The target is a phosphoesterase from Ruminiclostridium.

Target sequence: MKVLVMSDTHGYIFNAKEALDRHPEVEMVLHLGDYCRDASQLSQLYPDKKFEYVYGNCDIGVGTISADKTIEIDGVTIFMTHGHKYSVKWDYNRILSKAKAENASVILFGHTHVAVIDNVDNKLVINPGSMSESRSSKSESYVIMEVAGGKVNADIYYV

Starting minibinder sequence: MRLRVQVDALTEDDKRFFHEVRREAEREAGGDPARQTLYYRRETLRLVEEGLFSSAVRWEPDQ

This is the structural model for those sequences.
């Protein structure tokens, strides 16, 4: 299964739309918040895709939308969060503890706007970076994960 | 350009390099996300080009 992971769109969905159009084989989109309403808007534009999303620190009036989700894809348990509730700008100790409690081997978080792939305590840690307003800075990014047979491949794409 | 990672094929050296690059990007960039991103891209590319990353980690053109 191919999964598009994005975060921190902050009201600007143009880069997200381009990524989805570029990767028509993507079956699922994981949006890590700021703003979860952008994920809701994208889900209406791409009704054939599954969308899962969480709220971030800039999301207000979120209703029943969760701060965190634990999902399973083809034998892989994935913990997804925006990360603001776990102080991810300081260290990963709190998200690692939460992922262990959820029996997750993959941790997805946003908030920092910095794309990262790391392996910590035998857990894959991925931040897709930010998909905010398009600029010539080349700092915007997203991740395509391929999850199959209990294995994960991850590609960071820079816009 | 994309950074491609075959997670199940990562060596212990690959994992150490990812951890070191992330930590150094945080130290060197003073909390600026754009500078952290540029540092991360530059250093991971160098590690690939110098043959320090295994074949599990590649920089590739977009398709």

Every structure here is computed, and every effect on binding is a judgment drawn from those models rather than a measurement.

## Design 1: position 4

The edit is p.Arg4Glu. In the starting design, our first reference, binder Arg4 sits in the first strand and forms a salt bridge with target Asp155.

Taken on its own, the edit is predicted to disfavor binding. Glu4 still touches Asp155, but now two negative charges meet, and binder Arg2 also loses its bonds to target Asp155 and Tyr157. Repulsion is the likely cause, and we keep the reference.

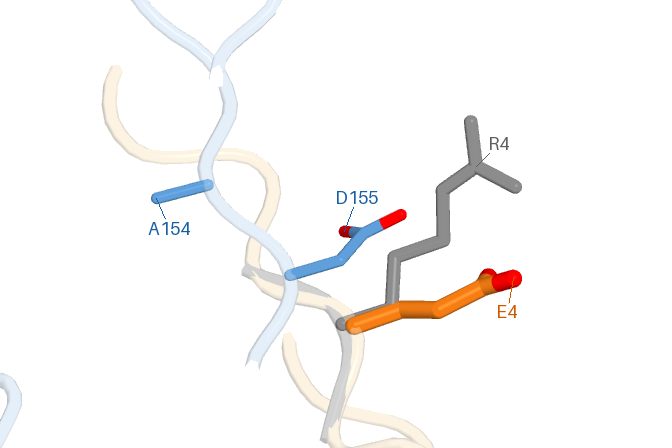
The p.Arg4Glu edit beside target Ala154 and Asp155, with the old side chain gray, the new one orange and target residues blue. Throughout, dashed lines are the polar contacts of just the one model drawn; the text goes by what most predictions agree on, which may be fewer bonds.

## Design 2: positions 37 and 62

In p.Thr37Ala/p.Asp62Asn, Thr37 of the binder's second helix rests against target Tyr158. Asp62, in the binder's tail, touches target Tyr157 and forms a salt bridge with target Arg22.

Against the reference, the predicted advantage goes to the variant, which becomes the new reference. Ala37 only grazes target Val114 and Ser139. Asn62 gives up the salt bridge but hydrogen-bonds to the backbone of target Tyr158, as does binder Met1. Better anchoring of the target's last strand may help, though we cannot credit either edit alone.

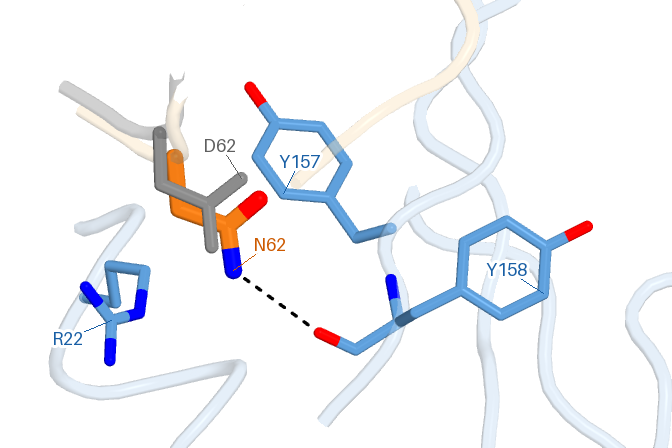
The p.Asp62Asn edit with target Arg22, Tyr157 and Tyr158.

## Design 3: position 7

Next is p.Val7Ala. Binder Val7, in the loop after the first strand, lies against target Leu124 and Val152 and makes a backbone hydrogen bond to target Asn153.

Benchmarked against the reference, the variant ranks higher for predicted binding and is carried forward. Ala7 keeps both hydrophobic contacts and pairs its backbone with that of Val152. The smaller side chain may let the chains fit more comfortably, even though hydrogen bonds from binder Met1, Arg2 and His19 are lost.

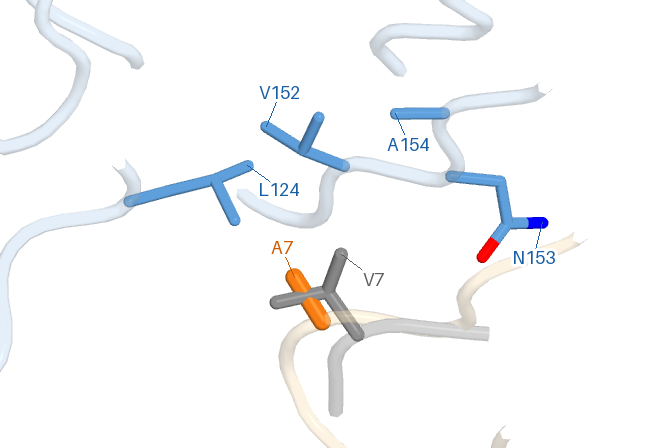
The p.Val7Ala edit among target Leu124, Val152, Asn153 and Ala154.

## Design 4: positions 4 and 40

Consider p.Arg4Ser/p.Tyr40Arg. Binder Arg4 is paired with target Asp155, while Tyr40, in the second helix, leans on target Val116 and hydrogen-bonds to the backbone of target Ile117.

Taken together, these edits are predicted to disfavor binding strongly, so the reference stands. Ser4 offers Asp155 only a hydrogen bond, and Arg40 abandons both tyrosine contacts for a salt bridge with target Asp118. The new ion pair apparently cannot make up for what the two positions surrender.

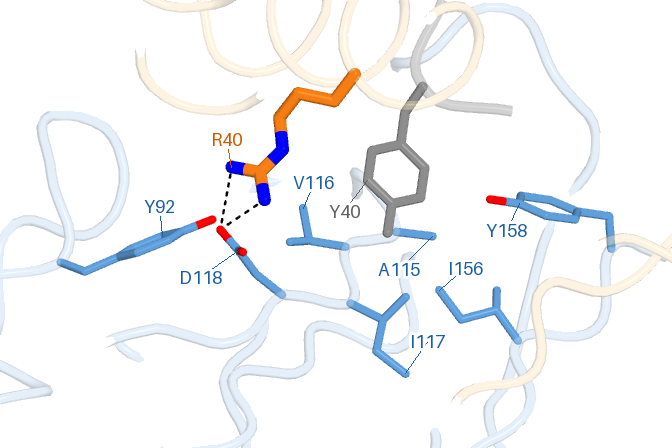
The p.Tyr40Arg edit near target Val116, Ile117 and Asp118.

## Design 5: positions 4 and 37

The edits are p.Arg4Glu/p.Ala37Gly. Binder Arg4 has its salt bridge to target Asp155, and Ala37 touches target Val114.

In the computed comparison, the reference wins by a wide margin and stays. The variant has no reliable placement on the target, so we cannot read its contacts. Design 1 suggests charge repulsion, and glycine may add to the problem by loosening the helix.

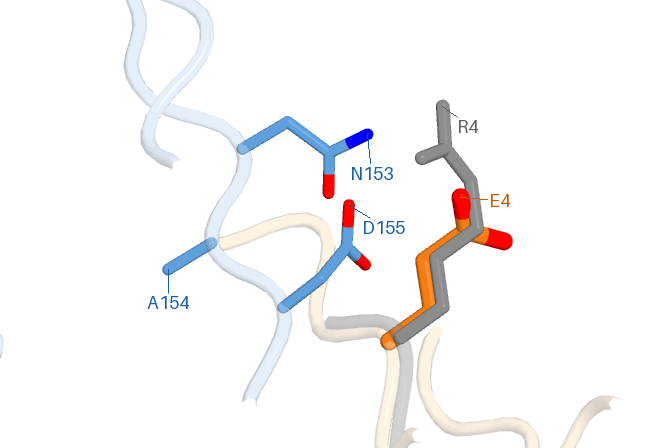
The p.Arg4Glu edit with target Asn153, Ala154 and Asp155.

## Design 6: positions 2, 26 and 40

Here we have p.Arg2Phe/p.Glu26Lys/p.Tyr40Phe. Binder Arg2 touches target Tyr157 and forms a salt bridge with target Asp155. Glu26, in the first helix, skims target Tyr92, and Tyr40 holds target Val116 and Ile117.

Set beside the reference, the variant ranks lower for predicted binding and is dropped. Phe2 keeps both neighbors without the salt bridge, and Lys26 reaches the backbone of target Trp90. Phe40 touches target Val116 and Ile156 but lacks the hydroxyl that bonded to Ile117. Either lost polar interaction could contribute.

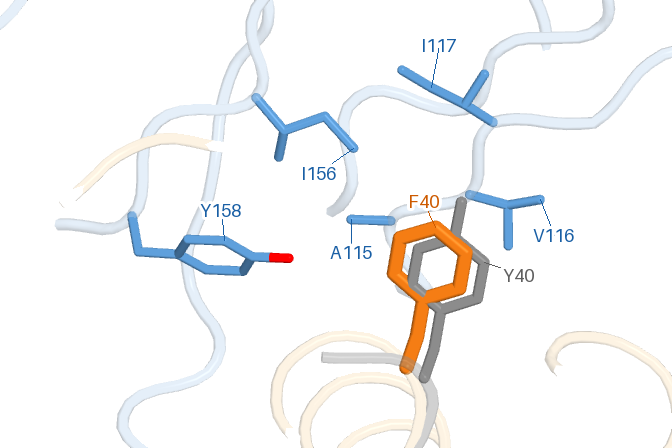
The p.Tyr40Phe edit near target Val116, Ile117 and Ile156.

## Design 7: positions 26 and 41

In p.Glu26Thr/p.Arg41His, binder Glu26 starts with a faint contact to target Tyr92, and Arg41, in the second helix, lies against target Tyr158.

As a pair, the edits are expected to weaken binding greatly, and we keep the reference. Thr26 brushes target Trp90. His41 touches target Val114, Ser136, Lys138 and Tyr158 and bonds to the backbone of target Ala115. Meanwhile, binder Lys15, His19 and Arg22 each lose a contact, so a shifted first helix may outweigh the local gains.

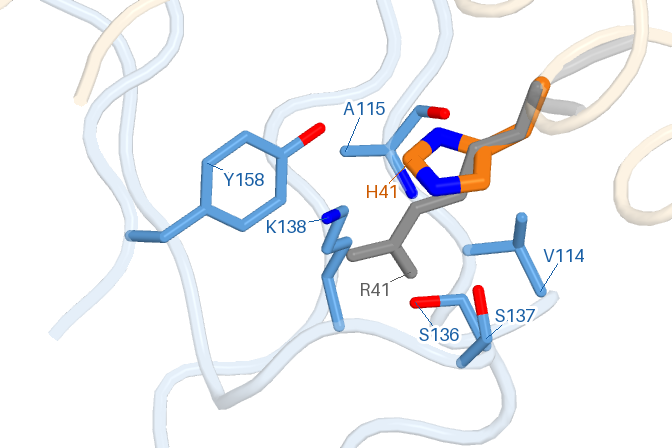
The p.Arg41His edit near target Val114, Ala115, Lys138 and Tyr158, with the old binder overlaid on the new pose.

## Design 8: positions 3, 18 and 26

Next comes p.Leu3Asn/p.Phe18Tyr/p.Glu26Arg. Binder Leu3 meets target Ile156 through both side-chain packing and backbone pairing. Phe18, in the first helix, touches target Ile117 and Asp118, while Glu26 grazes target Tyr92.

The prediction heavily favors the reference, which remains. The model cannot settle on a position for the variant. Putting polar asparagine beside hydrophobic Ile156 is a plausible cause, but the other edits may share responsibility.

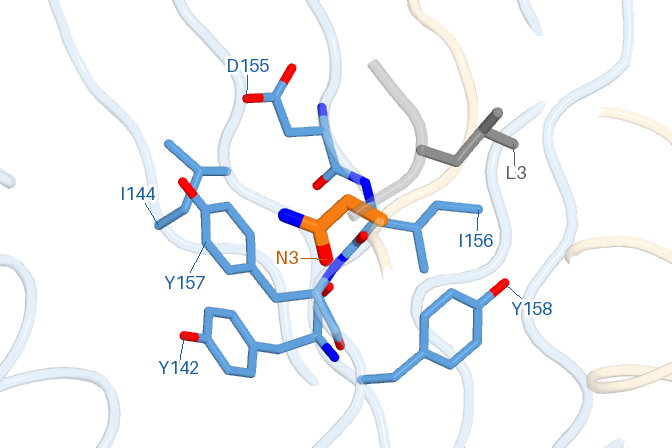
The p.Leu3Asn edit near target Ile156, Tyr157 and Tyr158, with the variant overlaid on the earlier design's pose.

## Design 9: positions 40, 41 and 63

The edits are p.Tyr40His/p.Arg41Leu/p.Gln63Met. Binder Tyr40 engages target Val116 and Ile117, Arg41 touches target Tyr158, and the terminal Gln63 just reaches target Arg22.

Benchmarked against the reference, this variant ranks far lower for predicted binding and is set aside. His40 touches target Asp118 instead, Leu41 only brushes target Lys138 and Tyr158, and Met63 finds no lasting partner. The second helix probably loses its grip, and first-helix contacts rearrange as in Design 7.

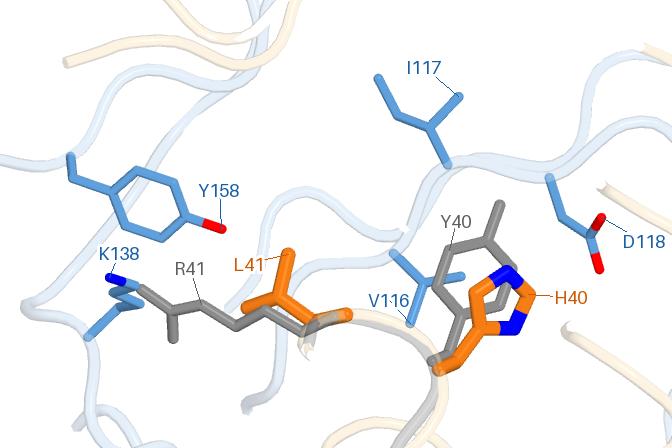
The p.Tyr40His/p.Arg41Leu edits with target Val116, Ile117, Asp118, Lys138 and Tyr158.

## Design 10: position 6

In p.Gln6Asp, the original binder glutamine sits in the first strand against target Asn153.

By itself, the edit is predicted to disfavor binding, leaving the reference unchanged. Asp6 makes only marginal contact with target Val152 and Asn153. It may be too short, and its charge may be unwelcome on a strand that faces target Asp155.

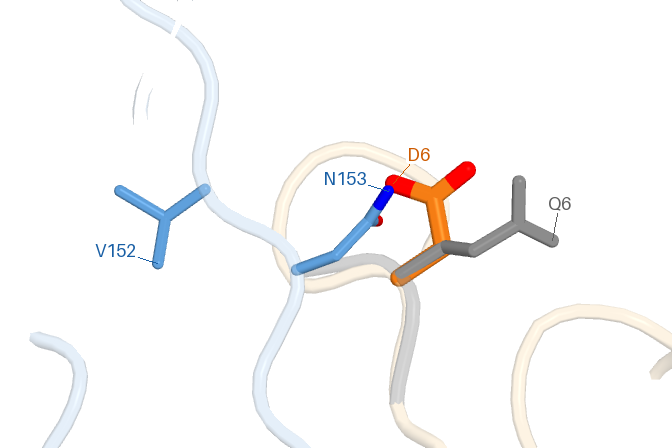
The p.Gln6Asp edit beside target Val152 and Asn153.

## Design 11: positions 19 and 33

Consider p.His19Tyr/p.Pro33Met. Binder His19, in the first helix, makes a backbone hydrogen bond to target Asp118. Pro33, in the second, skims the target loop from Thr112 to Val114.

Between variant and reference, the computed advantage lies with the reference, which we retain. Met33 gains firmer contact with Thr112 and Val114, but Tyr19 loses the hydrogen bond. Binder Arg22 and Gln36 also lose packing, suggesting that the bulkier residues unsettle the helices.

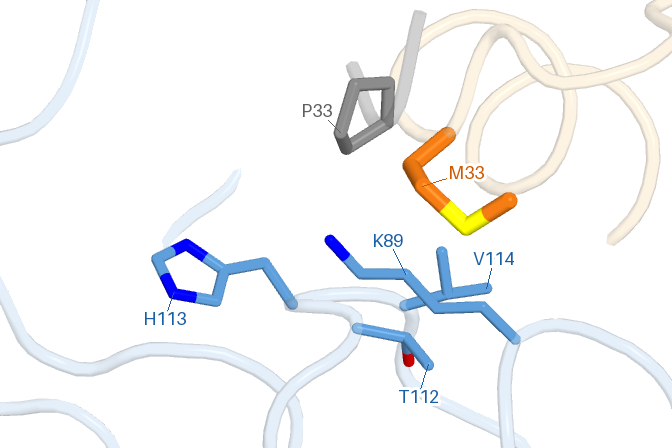
The p.Pro33Met edit near target Thr112, His113 and Val114.

## Design 12: positions 18, 19 and 26

The edits p.Phe18Leu/p.His19Ser/p.Glu26Gln all fall in the binder's first helix. Phe18 touches target Ile117 and Asp118, His19 bonds to Asp118 through its backbone, and Glu26 grazes target Tyr92.

Compared with the reference, the variant ranks higher for predicted binding and replaces it. Leu18 makes lighter contact, while Ser19 keeps the backbone bond and adds a side-chain bond to Asp118. Gln26 bonds to the backbone of target Lys89. These polar additions may explain the gain, although no edit is isolated.

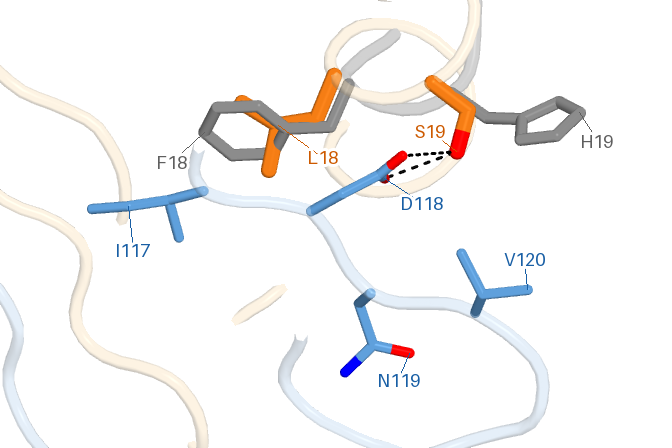
The p.Phe18Leu/p.His19Ser edits with target Ile117, Asp118, Asn119 and Val120.

## Design 13: positions 8, 36 and 40

In p.Asp8Lys/p.Gln36Glu/p.Tyr40Leu, binder loop residue Asp8 touches target Lys151 and bonds to the backbone of target Val152. In the second helix, Gln36 rests on target Val114, and Tyr40 holds target Val116 and Ile117.

Taken together, the edits are predicted to harm binding severely, so the reference stays. No dependable bound arrangement emerges. Lys8 might repel Lys151, and Leu40 cannot supply tyrosine's hydrogen bond, but these are only chemical inferences.

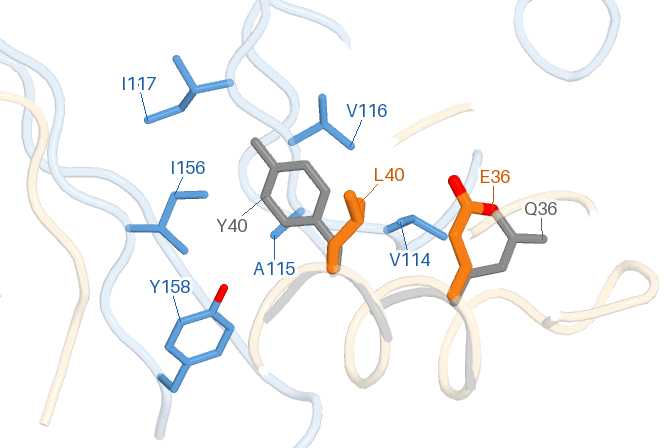
The p.Gln36Glu/p.Tyr40Leu edits near target Val114, Val116 and Ile117, with the variant overlaid on the earlier design's pose.

## Design 14: position 62

The edit is p.Asn62Ser. Binder Asn62 currently touches target Tyr157.

For predicted binding, variant and reference are roughly tied, and we keep Asn62. Serine preserves the same contact, suggesting that either small, neutral polar residue serves here.

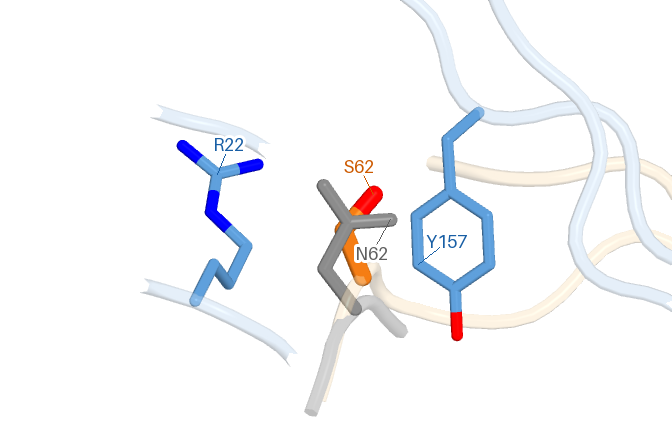
The p.Asn62Ser edit with target Arg22 and Tyr157.

## Design 15: positions 4, 18 and 41

Next is p.Arg4Lys/p.Leu18Ile/p.Arg41Asn. Binder Arg4 pairs with target Asp155, and Leu18 brushes target Ile117 and Asp118. Arg41 touches target Tyr158 and bonds to the backbone of target Lys138.

Measured against the reference in the model, the variant ranks far lower for predicted binding and is discarded. Lys4 retains the salt bridge, Ile18 touches Asp118, and Asn41 bonds to Tyr158 instead of Lys138. Binder Ser19 also loses its backbone bond to Asp118. Such modest changes do not clearly explain so large a drop.

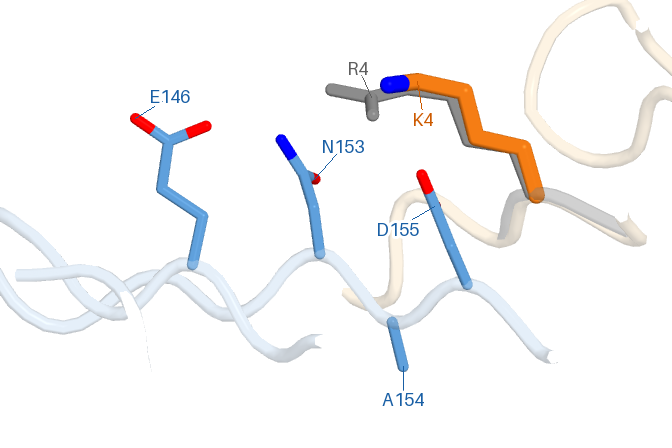
The p.Arg4Lys edit near target Glu146, Asn153 and Asp155.

## Design 16: positions 8 and 23

In p.Asp8Asn/p.Arg23Leu, binder Asp8 touches target Lys151 and bonds to the backbone of target Val152. Arg23, in the first helix, has no persistent target contact.

As a pair, the edits are predicted to favor binding, and the variant becomes the reference. Asn8 keeps both interactions, Leu23 stays clear of the target, and binder Leu18 settles against target Asp118. The contacts offer no clear reason for the gain.

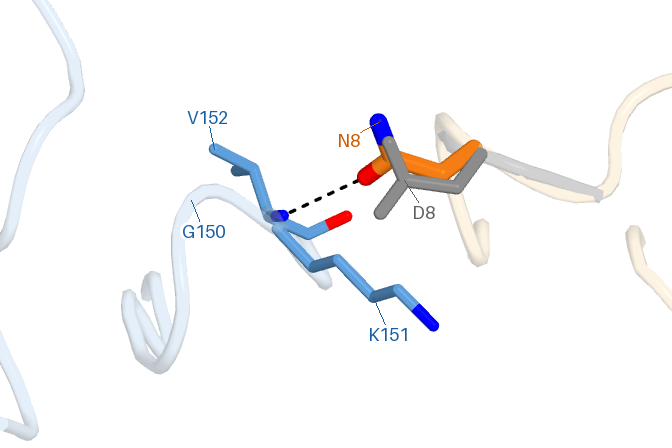
The p.Asp8Asn edit beside target Gly150, Lys151 and Val152.

## What the predictions favor

Design 16 is the best overall, with a confidently modelled interface and far better predicted binding than the start. It carries p.Val7Ala/p.Asp8Asn/p.Phe18Leu/p.His19Ser/p.Arg23Leu/p.Glu26Gln/p.Thr37Ala/p.Asp62Asn.

Final sequence: MRLRVQANALTEDDKRFLSEVRLEAQREAGGDPARQALYYRRETLRLVEEGLFSSAVRWEPNQ

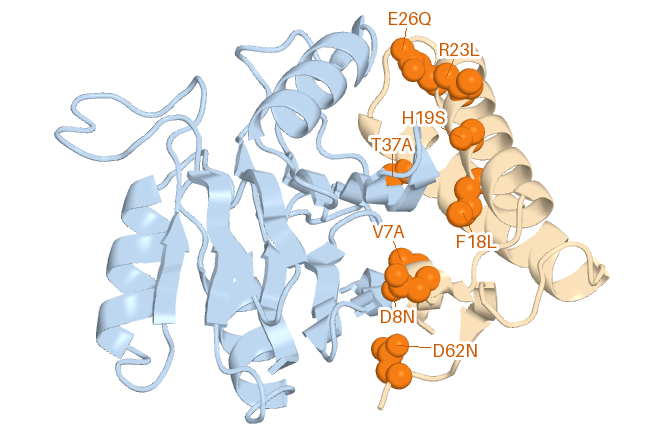
The final complex, with the target pale blue, the binder pale orange and side chains that differ from the start as orange spheres.

The predictions favor a binder strand that pairs with the target backbone from Val152 to Ile156. On the binder, that means arginines at 2 and 4 facing target Asp155, hydrophobic Leu3 and Val5 against target Ile156 and Ile117, and Gln6 beside target Asn153. A small alanine suits position 7, and neutral asparagine suffices at 8.

The binder's helices engage the target from Val114 to Asn119. The favored arrangement has Ser19 and Arg22 bonding to target Asp118, Gln26 reaching the backbone of target Lys89, and Ala37 against target Val114. Tyr40 supplies both a ring and a hydroxyl, while Arg41 and Trp59 meet target Tyr158. Position 62 accepts asparagine or serine.

The clearest thing to avoid is an acidic residue at binder position 4 or 6. Every design replacing Tyr40 or Arg41 also loses predicted binding, though always with other edits present, so keeping both is the safer choice.